# Fitting a nanobody around a tryptophan on ribosomal protein uL6

Let's begin with a tryptophan. It sits on a helix of our target, a large ribosomal subunit protein uL6 alpha-beta domain-containing protein from flowering plants (Mesangiospermae), and it offers a binder a broad aromatic face. Our binder is a 124-residue nanobody. Every structure and every effect on binding here is inferred by computation, and none is measured.

Here is the target: MHGLFRTLTDNIIVGVSKGFEKKLQLVGVGYRAAVEGNDLVMNLGFSHPVRMAVPEGLKVKVEENTRIIVSGYDKSAIGQFAATIKKWRPPEPYKGKGIRYADEVVRRKEGKAGKKK

And here is the starting nanobody: EVQLLESGGGEVQPGGSLRLSCAASGFTFSDYPMSWYRQAPGKQREWVSYIFDGGFTAYAESVKGRFTISRDNAKNTLYLQMSSLRAEDTAVYYCAKYSNKGVPGPEPEYFDVWGQGTLVTVKP

Here is the predicted structure of the unmutated complex.
């Protein structure tokens, strides 16, 4: 009882003050995303757009038609949804096309020593 | 052997509803993404909806808000709840199993096993 109550209290405090988010970047000619109602709609070079329902408890925002931000208070659910979005177009080694986490910078021309650049 | 058997098709008036089922056997159903496709006479198969093994769903633009894909892993069954049916929804509907090769996508080549189909006719 004590541990359950304390854990619940901690989760509420973190959720209200900060929340969690995962950012994805679309890379590729014609790759675009938009939010329509409670759906994420993506053009990913398939024969039609892909429309994914956003799960309860999560929010999706799209910036510049190419950056997808998944947010909410359940870090595990955010991660699972973001990983599923990425499955549609995993990053390609050649041109770096695909869907990647925002901190997963494509290094398709990486010949630079270290990360000074 | 891997088998998919669709059922639930029939004739319906515009605006009506139908629920399609796809009974799966011969593989570990819960491990695979599944999809519904449809084919009108003289046309190529058209992707309708996709459900990942984790339960997340995706839909073609043409069926948004009208169709709901779901799965019952305990019964090895895939469903498509169709509502607000229109004449352009008339087609043979196919259940398809992801091949576990390459990346997921709405293109038919990502799926290796198909059912024989169930006919949905939306009368004028």
């Amino acid at each position: 009882m004590h541990g359950l109550f304390r854990t619940l209290t901690d989760n509420i405090i973190v959720g209200v003050s900060k929340g969690f988010e995962k950012k994805l970047q679309l890379v590729g000619v014609g790759y675009r995303a938009a939010v329509e109602g409670n759906d994420l709609v993506m053009n990913l070079g398939f024969s039609h757009p892909v429309r994914m329902a956003v799960p309860e408890g999560l929010k999706v925002k799209v910036e510049e038609n190419t950056r997808i931000i998944v947010s909410g208070y359940d870090k595990s659910a955010i991660g699972q949804f973001a990983a599923t979005i990425k499955k549609w177009r995993p990053p390609e080694p050649y041109k770096g096309k695909g869907i990647r986490y925002a901190d997963e910078v494509v290094r398709r021309k990486e010949g630079k020593a270290g990360k000074k650049k | 052997e891997v088998q998919l058997l669709e059922s639930g098709g029939g004739e319906v008036q515009p605006g009506g509803s139908l629920r399609l089922s796809c009974a799966a056997s011969g593989f570990t159903f819960s491990d695979y993404p599944m999809s519904w496709y449809r084919q009108a006479p003289g046309k190529q198969r058209e992707w309708v909806s996709y459900i990942f093994d984790g339960g997340f769903t995706a839909y073609a633009e043409s069926v948004k808000g009208r169709f709901t894909i779901s799965r019952d892993n305990a019964k090895n069954t895939l469903y498509l709840q169709m509502s607000s049916l229109r004449a352009e929804d008339t087609a043979v509907y196919y259940c398809a199993k992801y091949s576990n090769k390459g990346v997921p996508g709405p293109e038919p080549e990502y799926f290796d096993v198909w059912g024989q189909g169930t006919l949905v006719t939306v009368k004028p």

Numbering runs sequentially along each chain, without an antibody scheme, and our tryptophan is target Trp88. The nanobody's second binding loop, CDR2, lays Tyr50, Phe52 and Phe56 along that helix, while its Thr57 and Tyr59 form backbone hydrogen bonds with a target strand. CDR3 reaches across to the target loop carrying Phe46, Ser47 and His48.

Each trial makes one substitution in the best nanobody so far, which I call the template, and is judged against it.

## The CDR2 aromatics and the CDR3 prolines

In trial 1, the sequence containing Phe52Tyr is predicted to bind far more loosely. Phe52 rests against target Thr84, Lys87 and Trp88, whereas the variant has no reliable placement on the target. Tyrosine adds only a hydroxyl, so the spot may lack either room or a partner for that group.

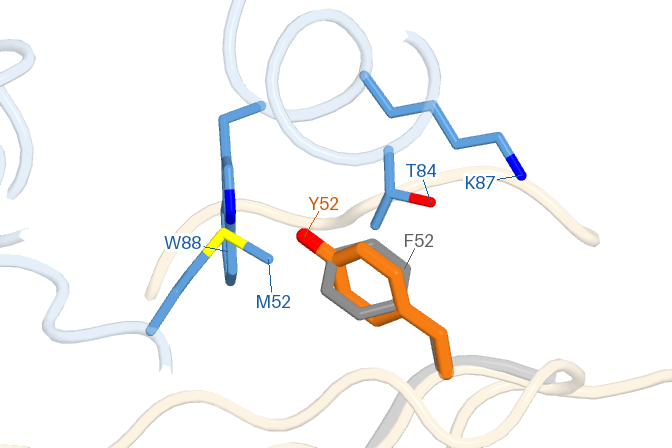
Phe52Tyr laid onto the template's pose, with the old side chain gray, the new one orange, and target Met52, Thr84, Lys87 and Trp88 blue. Each close-up shows one of several predicted models, with close polar atoms joined by dashes; only those that persist from model to model count as bonds in the text.

If we make Pro104Ile, as in trial 2, binding is expected to be much poorer. This CDR3 proline lies against target Lys87, and with isoleucine the binding geometry becomes uncertain. Proline restricts the backbone, and the loop may depend on that restraint.

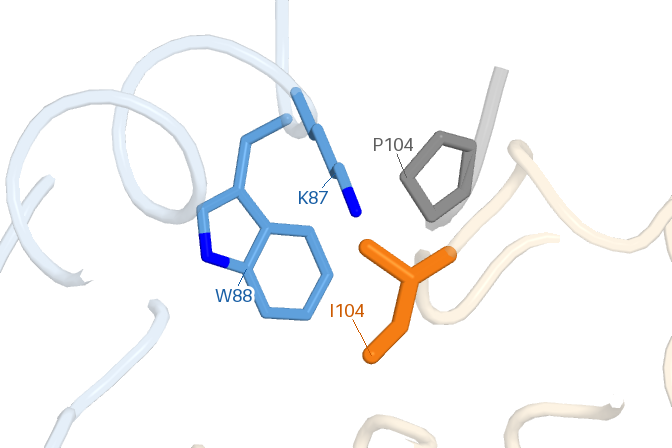
Pro104Ile laid onto the template's pose, beside target Lys87 and Trp88.

For trial 3, the modeling suggests that Phe56Met loosens binding. Phe56 spans target Pro55, Gln80, Phe81 and Thr84, but methionine's contacts cannot be assigned with confidence. A flexible chain, although hydrophobic, probably covers this patch less well than a flat ring.

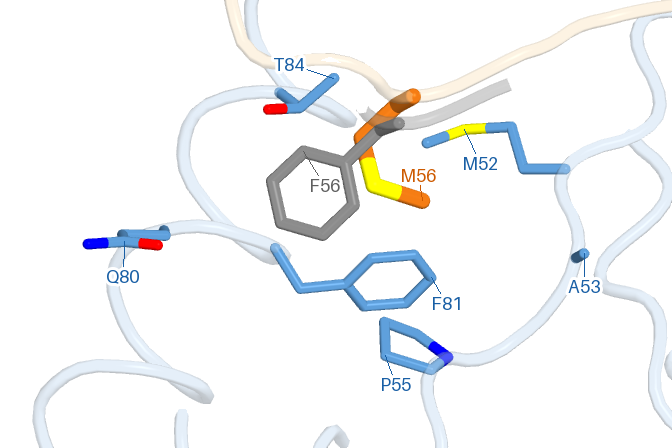
Phe56Met among target Met52, Ala53, Pro55, Gln80, Phe81 and Thr84.

Phe52Asp, in trial 4, greatly weakens predicted binding. The ring that meets the target helix is gone, and no dependable complex emerges. Aspartate is short and charged, so it would likely pay to shed its water while replacing little of the packing.

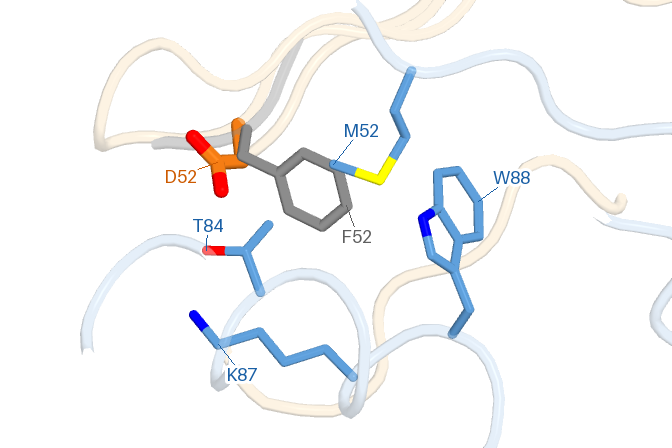
Phe52Asp laid onto the template's pose, with target Met52, Thr84, Lys87 and Trp88.

In trial 5, the sequence carrying Pro104Ser is computed to bind more loosely. The proline ring against target Lys87 is again lost, and the new arrangement is unclear. The penalty is smaller than with isoleucine, perhaps because a small residue is easier to accommodate in this loop.

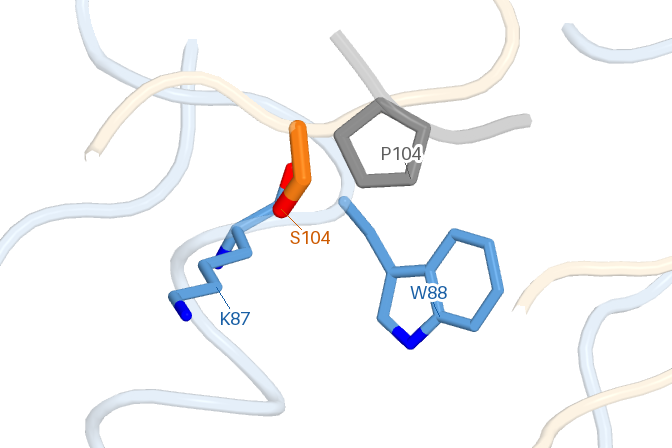
Pro104Ser next to target Lys87 and Trp88.

With Pro106Ile, trial 6, binding is expected to be better. Proline at this CDR3 position meets only target Phe46, while isoleucine reaches Phe46, His48 and Trp88. Its branched hydrocarbon seems to fill the space between the target's loop and helix. Ile106 joins the template.

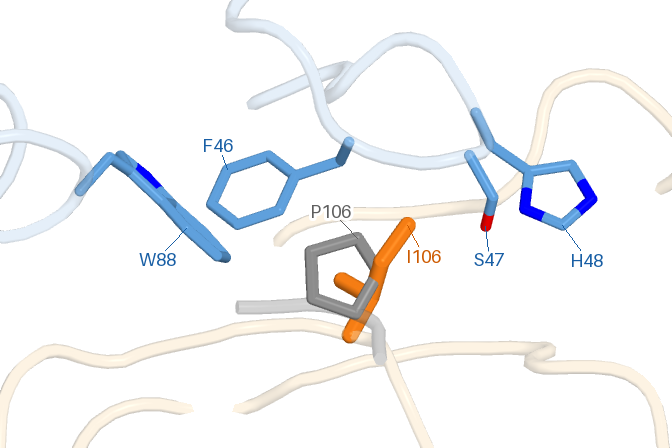
Pro106Ile with target Phe46, Ser47, His48 and Trp88.

In trial 7, the calculation suggests that Phe52Leu loosens binding sharply against this new template. Here Phe52 contacts target Thr84 and Trp88, and the leucine variant finds no convincing fit. Being hydrophobic is apparently not enough, which points to the ring's size and flatness.

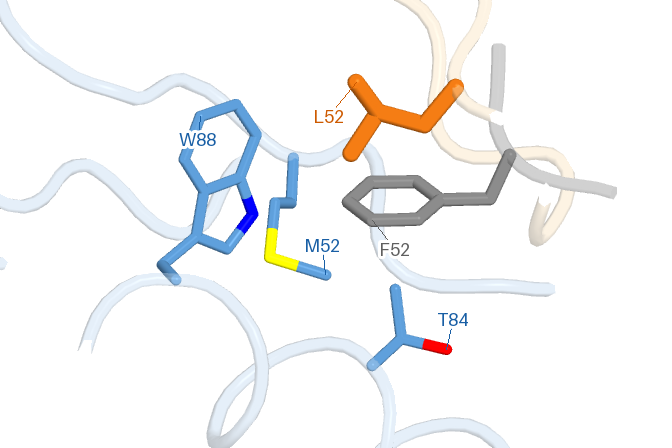
Phe52Leu facing target Met52, Thr84 and Trp88.

Pro104Ile returns in trial 8 and again severely weakens predicted binding. In this template Pro104 touches target Trp88 as well as Lys87, while the variant cannot be placed reliably. Extra packing two residues along evidently does not make this proline dispensable.

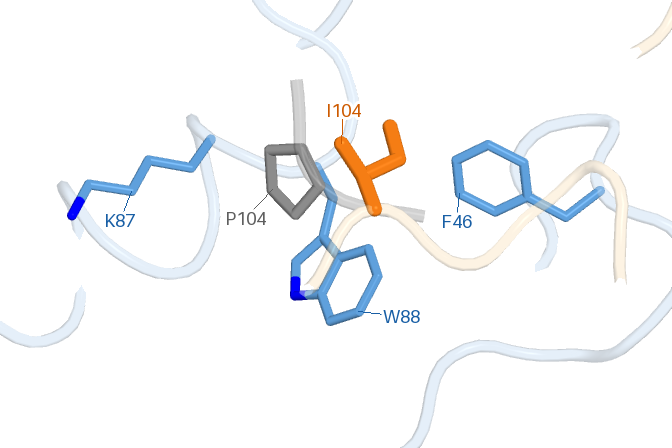
Pro104Ile near target Phe46, Lys87 and Trp88.

## Along the target helix

In trial 9, the sequence containing Gly54Asn is predicted to bind more tightly. The CDR2 glycine makes no lasting contact, whereas asparagine forms a hydrogen bond to target Thr84. An amide is a natural partner for a threonine hydroxyl, and that bond may contribute to the gain. We carry Asn54 forward.

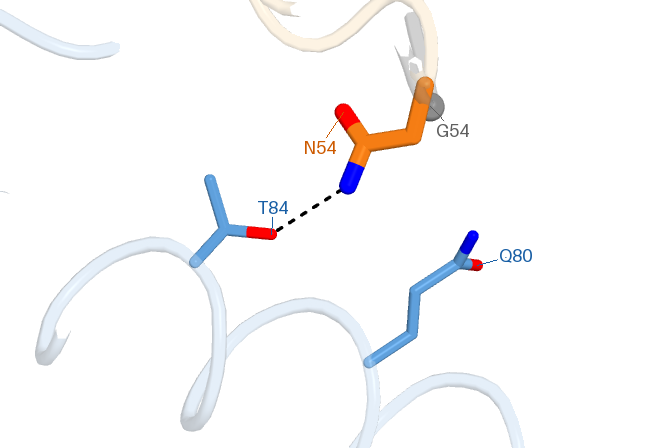
Gly54Asn beside target Gln80 and Thr84.

If Gly105Glu is made, as in trial 10, binding is expected to be far poorer. This CDR3 glycine only grazes target Phe46 and Trp88, and glutamate leaves the complex poorly defined. A charged side chain might crowd those rings, or the loop might need backbone angles that glycine adopts most easily.

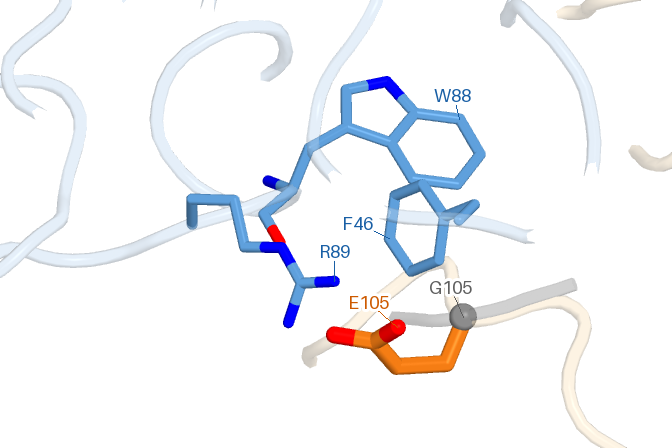
Gly105Glu laid onto the template's pose, with target Phe46, Trp88 and Arg89.

For trial 11, the modeling indicates that Phe52Arg loosens binding by a wide margin. Phenylalanine's packing against target Thr84, Lys87 and Trp88 has no trustworthy replacement. Arginine can stack on tryptophan, but here it would also bring a long, positive side chain close to Lys87, which may be costly.

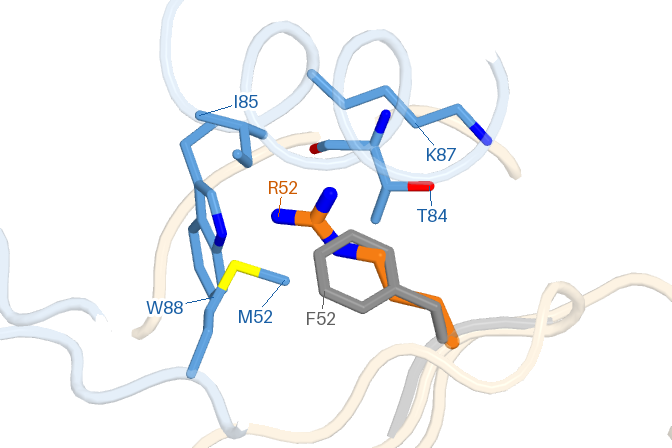
Phe52Arg laid onto the template's pose, among target Met52, Thr84, Ile85, Lys87 and Trp88.

## The rim and the residues behind it

Tyr98Gly, in trial 12, improves predicted binding. Neither residue at this position near the base of CDR3 keeps in contact with the target. Farther along the loop, however, binder Glu107 now leans on target Phe46, so removing the bulky ring may let CDR3 settle differently. Gly98 enters the template.

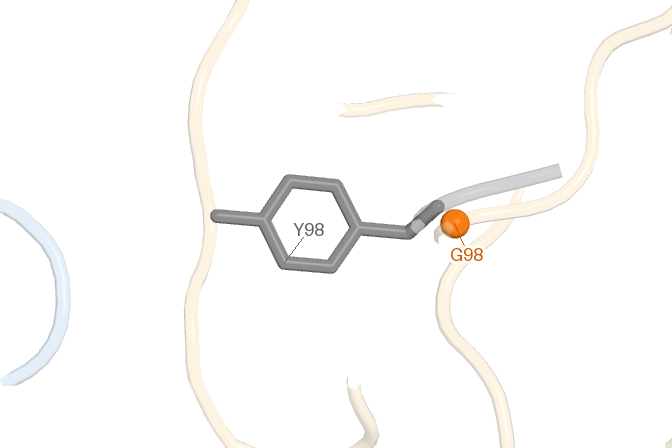
Tyr98Gly, with no target residue near enough to draw.

In trial 13, the sequence with Asn54Gly is computed to bind about as tightly as the template. Returning to glycine removes the hydrogen bond to target Thr84 at no clear cost. That tempers our reading of trial 9: the bond's value may be modest, or may depend on the rest of the design. The template keeps Asn54.

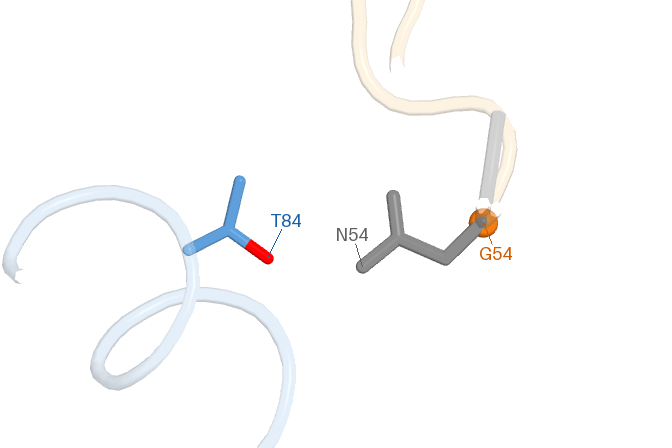
Asn54Gly opposite target Thr84.

If we make Pro33Gly in trial 14, binding is expected to be better. Neither proline nor glycine at this CDR1 position touches the target consistently, so the contacts don't explain the result. Gly33 is carried forward.

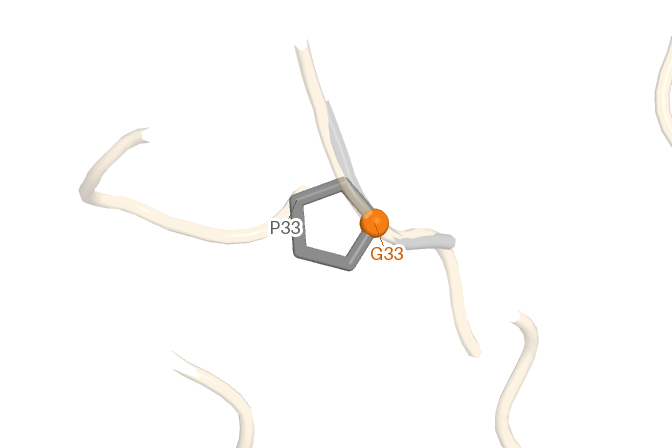
Pro33Gly, with no target residue within drawing range.

## The neighbors of target Trp88

In trial 15, the modeled complex suggests that Pro104Arg greatly loosens binding. Proline sits snugly against target Lys87 and Trp88, while arginine merely brushes Phe46, Trp88 and Arg89. Binder Glu107 and Tyr110 also lose their hold on target Phe46. Those more distant losses support the idea that Pro104 organizes the loop.

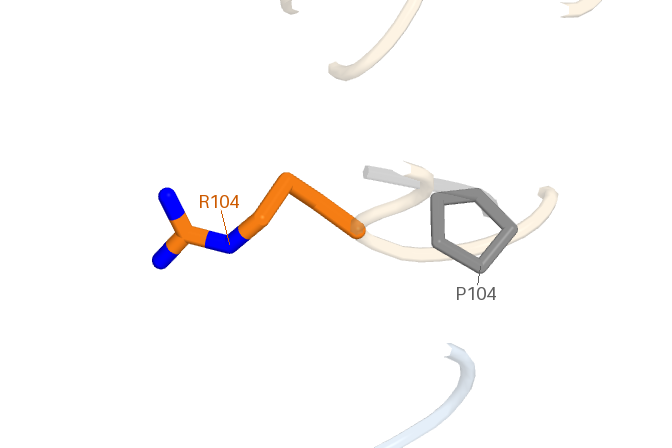
Pro104Arg with the template laid onto the variant's pose, and no target residue close enough to draw.

Ala58Phe, in trial 16, drastically weakens predicted binding. This CDR2 alanine tucks against target Trp88, and with phenylalanine no credible docking is found. It lies between the two binder residues that pair with the target strand, so a large ring could plausibly push the backbones apart. Ala58 stays.

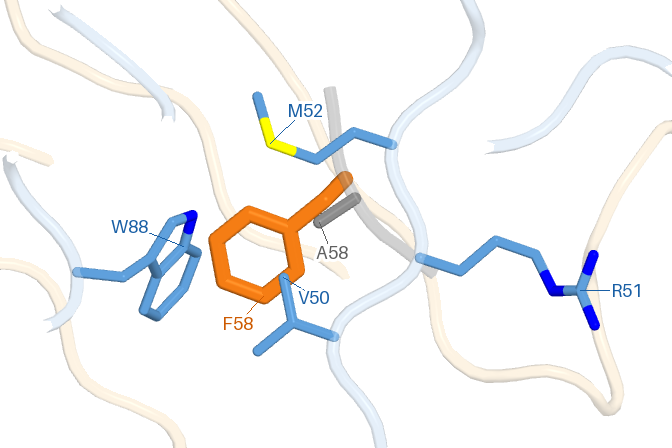
Ala58Phe with target Val50, Arg51, Met52 and Trp88.

## The whole interface

The best design of the series carries Pro33Gly+Gly54Asn+Tyr98Gly+Pro106Ile, and it is predicted to bind far better than the starting nanobody.

Here is its sequence: EVQLLESGGGEVQPGGSLRLSCAASGFTFSDYGMSWYRQAPGKQREWVSYIFDNGFTAYAESVKGRFTISRDNAKNTLYLQMSSLRAEDTAVYYCAKGSNKGVPGIEPEYFDVWGQGTLVTVKP

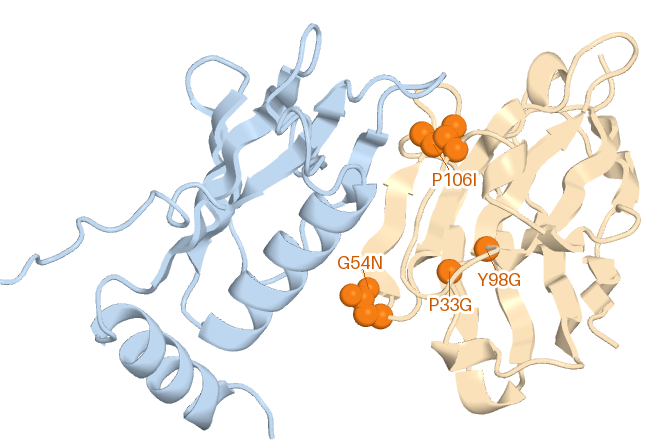
The whole final complex, with the target pale blue, the nanobody pale orange, and Pro33Gly+Gly54Asn+Tyr98Gly+Pro106Ile marked as orange spheres.

So what does this target want? The predictions favor close, largely nonpolar packing around its Trp88, supplied by binder Tyr50, Phe52, Ala58 and Pro104. Position 52 prefers phenylalanine to every alternative tried, even tyrosine and leucine. Position 56 does better with a ring than with methionine, and position 58 appears to need a small side chain. Beside them, binder Thr57 and Tyr59 pair with the backbone of target Ala53 and Arg51, and framework Glu61 forms a salt bridge with Arg51, although no trial substitutes those residues.

In CDR3, the predictions favor proline at 104, glycine at 105 and a branched hydrophobic residue, isoleucine, at 106. In the final model Ile106 lies against target Phe46 and His48, binder Glu107 and Tyr110 help cover Phe46, and Glu107 hydrogen bonds to target Ser47. Away from the contact surface, glycine is favored at binder positions 33 and 98, while at the rim Asn54 looks optional once Gly98 is present.

What the predictions discourage is charge at binder positions 52, 104 and 105, bulk at 58, and giving up the rings of Phe52, Phe56 or Pro104, even for another hydrophobic side chain.